# A minibinder against arylmalonate decarboxylase

The starting design was a helical minibinder of 94 residues, modelled against arylmalonate decarboxylase from Burkholderiales. None of these binders was made or assayed; all structures and binding effects are predictions.

Target sequence: MIPKRIGILIPSTNTSVEADFKWVTSKAVTAHSERLAIPDGAMTPAFLDQMNQDLAAKVASVASASMDLIAYACTSGSFYRGPAWDEQVHALVQRTAHLPCVTTSTAVMDAFQALDIQRISVITPYPQWTNDKLAAYYGQQGMDVLGVHGDVRAAAQGHRAINDQDPDEIIQFALDHFDRDAQALFCSCTAWRAAECVTALEAALGVPVITSNQATIWAALRQLDMLHAAQPLGRLFTRSAVC

Starting design: GLSREEKKEKFVEIMLETYEIIKEEGGDESFEELKRRANTPEKLEEIFKKIFDEVSEENIELLLNAKTPEGLIYLFDDFVGKYLKKEREREKRR

In silico complex, binder last:
């Protein structure tokens, strides 16, 4: 049997998306990365333009290995530019590679829809300005974002340190800041080891937990009809298997 | 260890230095809002002193011990972002 292949486009410093794909899926589905070079400096529109420079060439490069789907696993463009950015990425992948495409931000919205979630509590490793953009992104799409709490401890040591933040710290931060009026917890950042926290957090909070990488993997597998090839990661995977 | 006043002085110094780094590299919308509200160096310093009084001891220590420009910028964006959000909320209540 020929395995399904997912091309992933990730920021060059990200080590979590690949690890989570490997951890969640099986030999029947493999992920293959093409990396978006992170420029130096502050997160600005110019920074985002530089990181996404030559995106069509990056898509073509990873697609040359006969991918079944392209996943764009970076969310900062969505927060800065809104859903129009996700549409632009989708169109670029279609023009360049003629493949189905998932962006992490749309995968998260799809996860909320699949579980009938409107009211969310959010944690991130981001600074306040990014969290405000995140809240606006989901709010304009009909989500009731009850709060967004950023844990900046990892990023204070450099942006690569987010990849290394201990899941136990992420769990405790979630427990400390979860708004009990929420239907779900959303842990936002593709660099964060949050997928490892889903089972423990769902047990502790009694609500679904959605993470950026969990939702990305879920959406990609759903589109390929390969959800059966993954370990059941939280209520998202279990509940969506019925639908 | 440093007294709280010594920490405040060092905190403000680091924030002013980080401001100049972001100014050189080009800031985001939060940075541009800060620039509009702090049109003199004295007003900028006042804002950073006020931010110090609002930031937790743990986060003060994160800034004082930060070793990379990326980390400093991250903390700057967080502290300034929280300050500006509170200021916008106060203005809405008036």
């Amino acid at each position: 049997m020929i395995p399904k292949r997912i091309g992933i486009l990730i920021p060059s410093t990200n080590t979590s998306v690949e690890a989570d794909f490997k951890w969640v899926t099986s030999k029947a589905v493999t992920a293959h990365s093409e990396r978006l070079a992170i420029p130096d400096g502050a997160m600005t529109p110019a920074f985002l333009d530089q990181m996404n420079q030559d995106l069509a060439a990056k898509v073509a490069s990873v697609a040359s290995a006969s991918m079944d789907l392209i996943a764009y696993a970076c969310t900062s463009g969505s927060f800065y530019r809104g859903p129009a950015w996700d549409e632009q990425v989708h169109a670029l992948v279609q023009r360049t590679a003629h493949l189905p495409c998932v962006t992490t931000s749309t995968a998260v919205m799809d996860a909320f829809q699949a579980l009938d979630i409107q009211r969310i509590s959010v944690i991130t490793p981001y600074p306040q300005w990014t969290n405000d953009k995140l809240a606006a992104y989901y709010g304009q799409q009909g989500m009731d974002v009850l709060g967004v709490h950023g844990d900046v401890r990892a990023a204070a040591q450099g942006h690569r340190a987010i990849n290394d933040q201990d899941p136990d710290e992420i769990i405790q931060f979630a427990l400390d800041h979860f708004d009990r009026d929420a239907q779900a917890l959303f842990c936002s950042c593709t660099a964060w080891r949050a997928a490892e926290c889903v089972t423990a957090l769902e047990a502790a909070l009694g609500v679904p937990v959605i993470t950026s990488n969990q939702a990305t993997i879920w959406a990609a597998l759903r589109q390929l009809d390969m959800l059966h090839a993954a370990q059941p990661l939280g209520r998202l995977f279990t509940r969506s298997a019925v639908c | 260890g440093l007294s709280r006043e010594e920490k405040k002085e060092k905190f403000v110094e680091i924030m002013l230095e980080t401001y100049e780094i972001i100014k050189e590299e080009g800031g985001d919308e939060s940075f541009e809002e800060l620039k509009r509200r702090a049109n003199t160096p004295e007003k900028l310093e006042e804002i950073f002193k006020k931010i110090f009084d609002e930031v937790s001891e743990e986060n003060i220590e994160l800034l004082l011990n930060a070793k990379t420009p990326e980390g400093l910028i991250y903390l700057f964006d967080d502290f300034v972002g929280k300050y500006l959000k509170k200021e916008r909320e106060r203005e809405k209540r008036r």

Binder helix 5 supplied most of the interface. Its Tyr74, Asp77 and Asp78 gathered around target Pro127, Leu75 lay against target Val152 and Ala156, and Lys85 and Arg88 formed salt bridges with target Asp132. Alongside, binder residues 28 to 30 rested on target Trp129.

Each round mutated the best design so far, called the reference.

## The periphery

Round 1 introduced E25D and E29Q. Glu25 had hydrogen-bonded to the backbone of target Ala42, while Glu29 had touched target Trp129 and paired with Lys133. Predicted affinity hardly moved, and the reference stayed. The shorter Asp25 only grazed target Gly41 and Ala42, and Gln29 had no stable partner, suggesting that the lost contacts had contributed little.

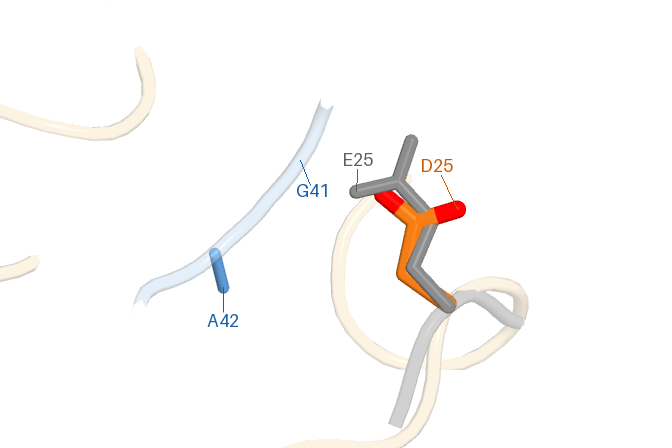
E25D beside target Gly41 and Ala42, with the old side chain gray, the new one orange and target residues blue. Dashes in these pictures mark polar contacts in a single prediction; the description keeps to bonds found in a majority of the models.

Round 2 made L72G and R94Q, at positions without lasting target contact. The modelled interaction was about as strong as before, and neither was kept. The replacements also stayed out of the interface, which probably explains the indifference.

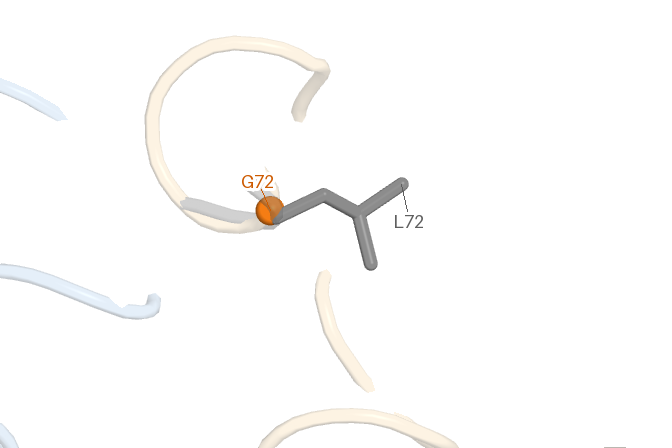
L72G, with no target residue near enough to draw.

## Helices 4 and 5 against the target loops

In round 3, L62Y and I73V altered residues resting on target Arg153 and Ala42, respectively. The pair was predicted to weaken binding and was dropped. The variant could not be placed reliably, so no contacts explain the loss.

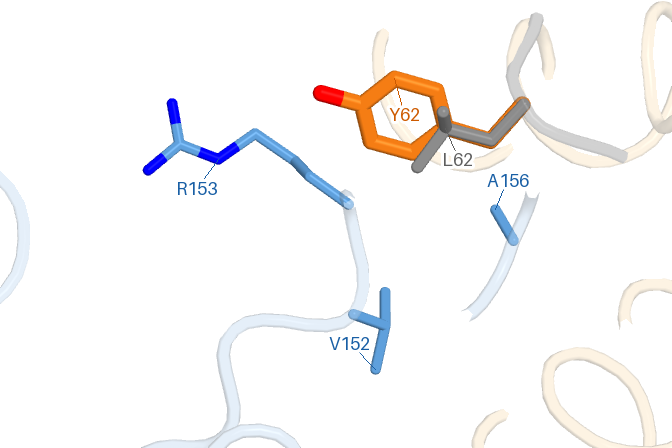
L62Y near target Val152, Arg153 and Ala156.

Round 4 combined Y74H and D77E. Tyr74 had lain against target Tyr126, Pro127 and Ala155, and Asp77 against Pro127. Predicted affinity increased, making this the reference. His74 retained the tyrosine's partners, added target Val152 and hydrogen-bonded to the backbone of Pro125. Glu77 still touched Pro127, and both it and binder Val80 reached target Trp129. The compact imidazole may have suited this site by combining ring packing with a well-placed donor, although neither mutation was tried alone.

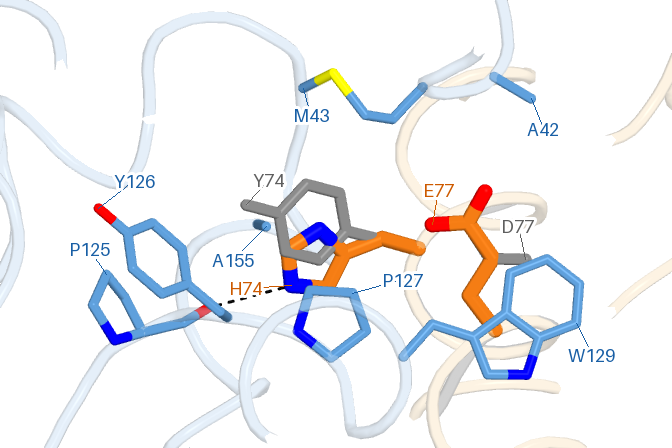
Y74H and D77E among target Pro125, Tyr126, Pro127, Trp129 and Ala155.

Round 5 brought E58W and E70Y. Glu58 had brushed target Arg153, and Glu70 had leaned on target His159. The modelled interaction became much weaker, and both were discarded. No dependable pose emerged; the aromatic rings may have been too bulky.

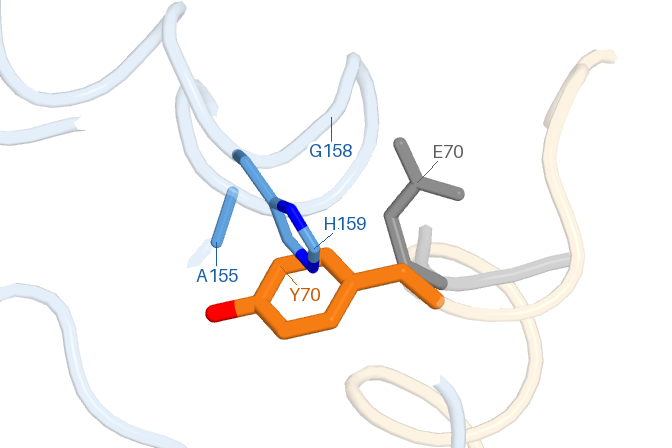
E70Y beside target Ala155, Gly158 and His159.

Round 6 paired G71N with D78S. Gly71 had skimmed target Ala155 and Ala156, while Asp78 had contacted target Pro127 and Val152 and hydrogen-bonded to the Gln128 backbone. By the model, this variant was far less likely to bind, so the reference stood. Its placement was uncertain. Serine may have been too short for the backbone bond, or asparagine too large for the glycine's space.

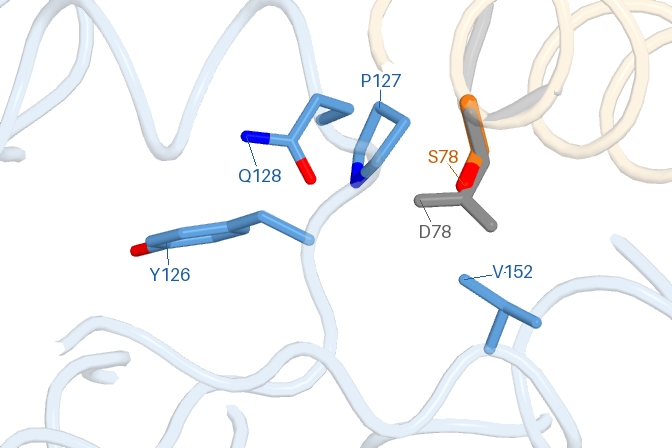
D78S, overlaid on the reference pose, near target Pro127, Gln128 and Val152.

Round 7 tried I73M and V80F, where Ile73 had touched target Gly41 and Ala42, and Val80 target Trp129. Predicted affinity decreased, and the pair was set aside. Met73 preserved the isoleucine's contacts, but Phe80 lost the tryptophan. Perhaps the ring fitted poorly, though methionine could also have carried a cost.

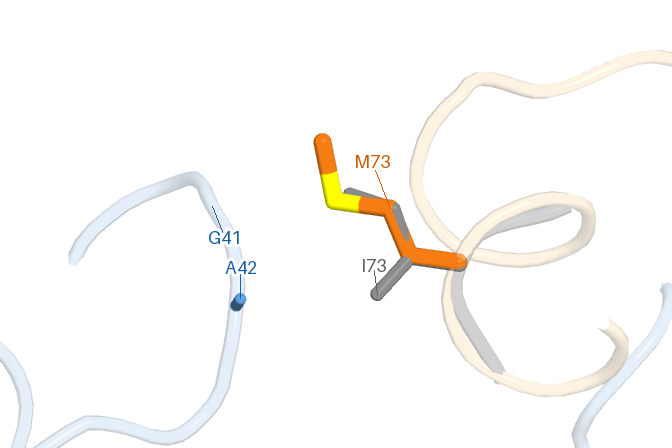
I73M beside target Gly41 and Ala42.

In round 8, A66G changed a residue lightly touching target Ala156, and D78I replaced the aspartate bonded to target Gln128. Binding was predicted to weaken greatly, and neither was retained. There was no trustworthy pose to inspect. Isoleucine's side chain cannot accept a hydrogen bond, and glycine can loosen a loop, so either might have contributed.

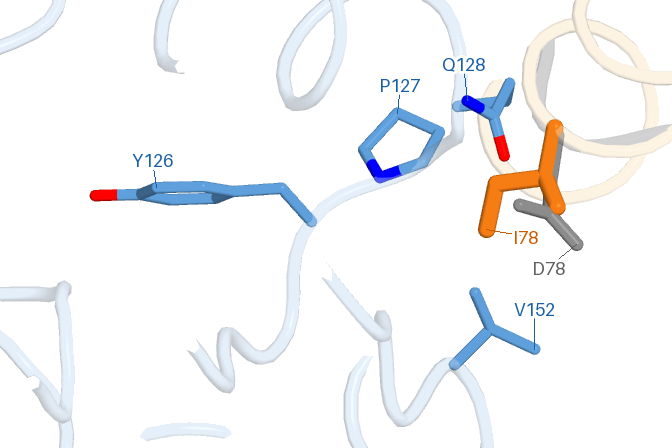
D78I, superimposed on the reference pose, near target Pro127, Gln128 and Val152.

## Around target Trp129

Round 9 made E29D and E77S. Glu29 had formed a salt bridge with target Lys133, and Glu77 had spanned target Pro127 and Trp129. The modelled interaction got stronger, and the variant became the reference. Asp29 now lay on Trp129, Ser77 kept only Pro127, and binder Val80 left the tryptophan. These contacts do not readily explain the gain.

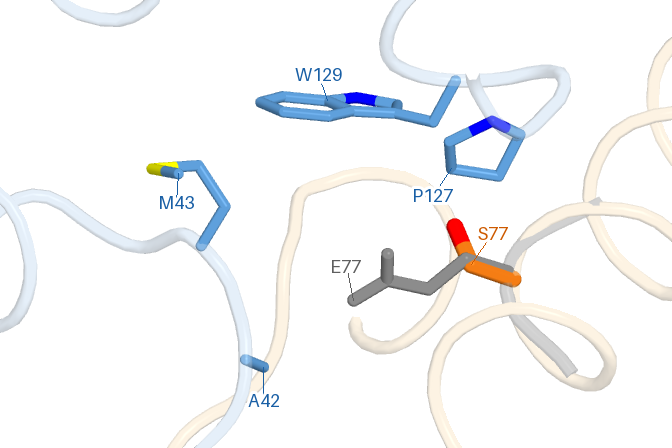
E77S near target Pro127 and Trp129.

Round 10 joined E9K, at a position with no stable target partner, to S30D, whose serine had rested on target Trp129. Predicted affinity stayed level, leaving the reference in place. Lys9 remained unengaged and Asp30 still met the tryptophan, consistent with an essentially unaltered interface.

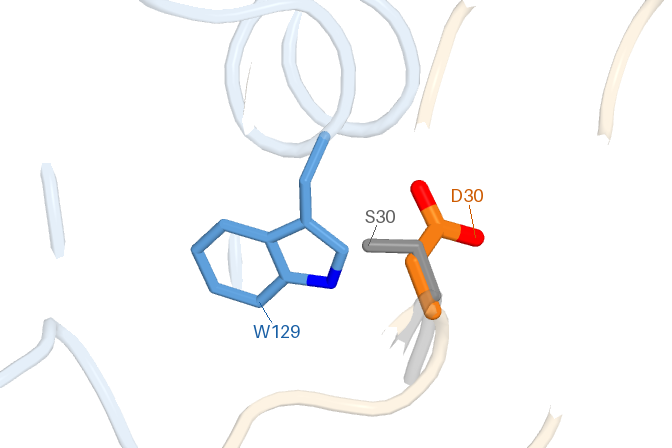
S30D beside target Trp129.

Round 11 combined S30D, again at target Trp129, with E25R, where Glu25 had just reached target Gly41. The variant was about as likely to bind, by the model, and was not adopted. Arg25 settled against Gly41 and Asp30 against Trp129, while binder Leu62 lost contact with target Ala156. Small gains and losses may have cancelled.

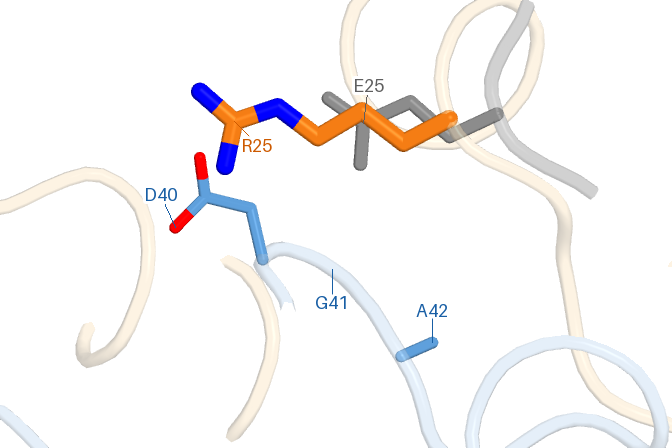
E25R near target Asp40, Gly41 and Ala42.

Round 12 introduced D28I and E70L. Asp28 had sat against target Trp129, and Glu70 had grazed target Gly158 and His159. Predicted affinity decreased sharply, and both were dropped. Ile28 touched target Thr44 and Trp129, and Leu70 touched His159. Binder Phe31 and Phe76 replaced Asp29 on the tryptophan, and Glu25 regained its bond to target Ala42. However, His74 lost its bond to target Pro125 and its packing against Tyr126. The added contacts apparently could not compensate for that disturbance.

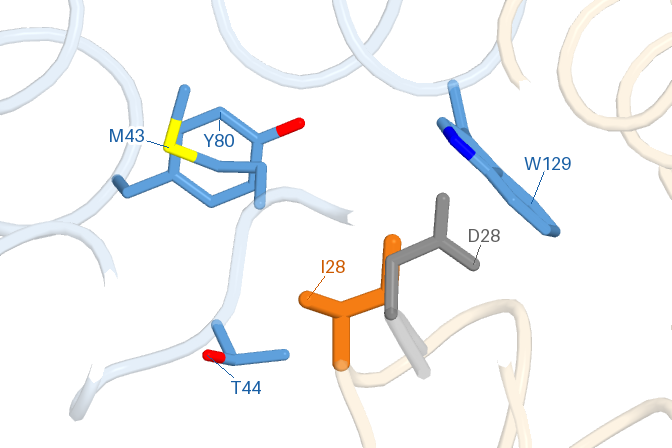
D28I near target Thr44 and Trp129.

In round 13, D28P and S30D changed two residues lying on target Trp129. No appreciable change in binding was predicted, and the reference held. Both replacements touched the tryptophan, Asp30 with a hydrogen bond, and binder Phe31, Phe76 and Ser77 joined them as Asp29 withdrew. Asp30 also approached target Asp132, so charge repulsion may have offset any benefit.

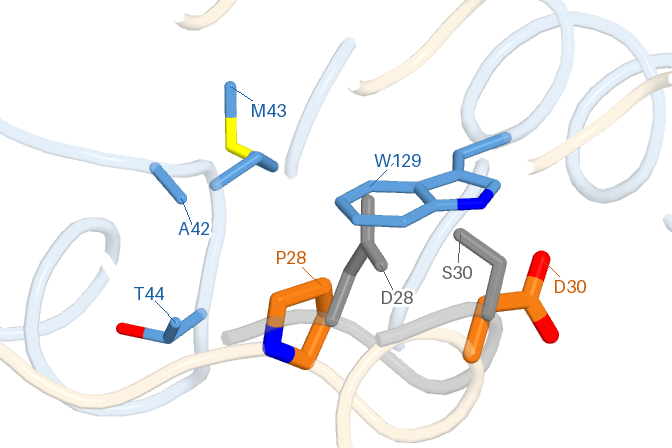
D28P and S30D near target Thr44 and Trp129.

## The target surface from Ala156 and His159 to Pro127

Round 14 made A66S and E70S. Ala66 had only brushed target Ala156, and Glu70 target Gly158 and His159. The pair was predicted to strengthen binding and was carried into the reference. Ser66 hydrogen-bonded to the backbone of Ala156, and Ser70 to that of His159. Short hydroxyl side chains plausibly turned glancing contacts into specific ones, though their separate contributions are unknown.

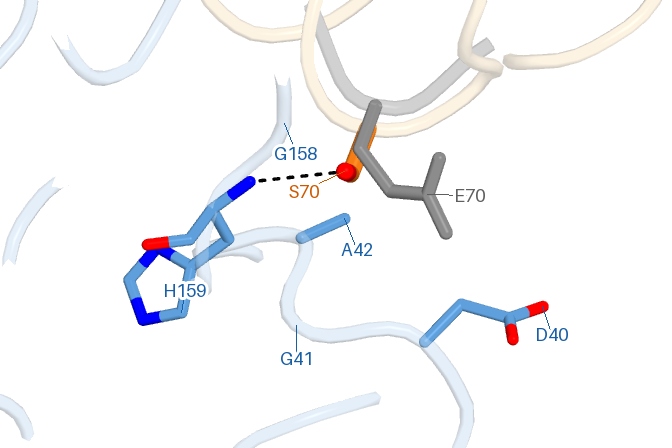
E70S beside target Gly158 and His159.

Round 15 tried S77G and D78Y. Both old residues had touched target Pro127, with Asp78 also meeting Val152 and the Gln128 backbone. The modelled interaction got weaker, and the reference remained. Tyr78 preserved the packing but lacked the hydrogen bond, while Gly77 made only faint contact. Losing that bond would fit all the substitutions at position 78, although each came with another mutation.

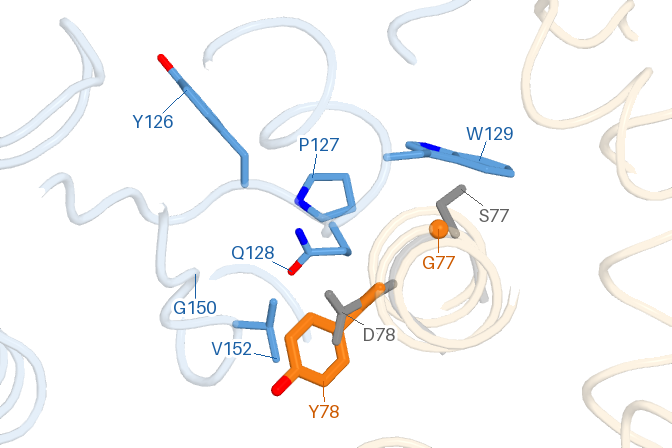
D78Y and S77G among target Pro127, Gln128, Trp129 and Val152.

Round 16 combined D28P and H74Y. Asp28 had rested on target Trp129, and His74 had bonded to target Pro125 amid Tyr126, Pro127, Val152 and Ala155. Predicted affinity decreased, and the variant was not kept. Pro28 stayed on Trp129, joined by binder Ser30, Phe31 and Phe76. Tyr74 gave up target Pro125, Tyr126 and Val152, instead touching Ile162 and hydrogen-bonding to His159. Since D28P had been tolerated in round 13, losing histidine was the likelier cause.

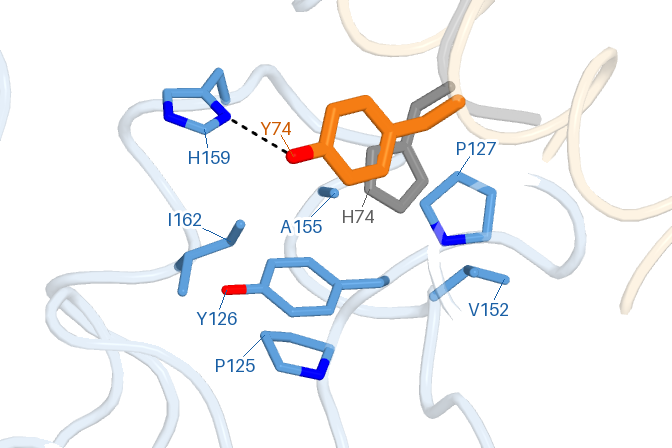
H74Y among target Pro125, Tyr126, Pro127, His159 and Ile162.

## The interface as a whole

The best design came from round 14. It differed from the start by E29D, A66S, E70S, Y74H and D77S, with a confidently modelled interface and much higher predicted affinity.

Final design: GLSREEKKEKFVEIMLETYEIIKEEGGDDSFEELKRRANTPEKLEEIFKKIFDEVSEENIELLLNSKTPSGLIHLFSDFVGKYLKKEREREKRR

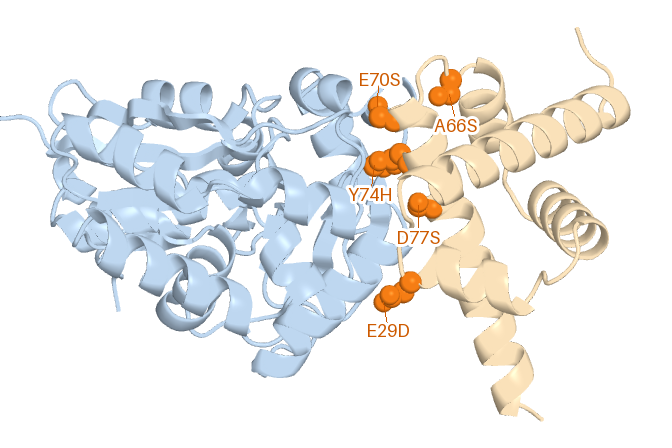
The final complex, with the target pale blue, the binder pale orange and side chains that differ from the start as orange spheres.

The predictions favor compact polar side chains that hydrogen-bond to this target's backbone: binder His74 to Pro125, Asp78 to Gln128, Ser66 to Ala156 and Ser70 to His159. Aliphatic packing surrounded these bonds, with binder Leu62 on target Arg153 and Ala156, Ile73 on Ala42, and Leu75 on Val152 and Ala156. Serine sufficed at position 77 against target Pro127.

Along the neighboring target helix, binder Asp28 lay on Trp129 and Lys82 on Gln128, while binder Asp29 and Lys85 formed salt bridges with Lys133 and Asp132, respectively. Binder positions 25, 29 and 30 tolerated change, and extra packing on Trp129 brought no consistent predicted benefit.

With the caution that mutations always came in pairs, the predictions argue against replacing Asp78 or His74, putting bulky hydrophobic residues at position 70, or gaining peripheral contacts at the expense of the central backbone hydrogen bonds.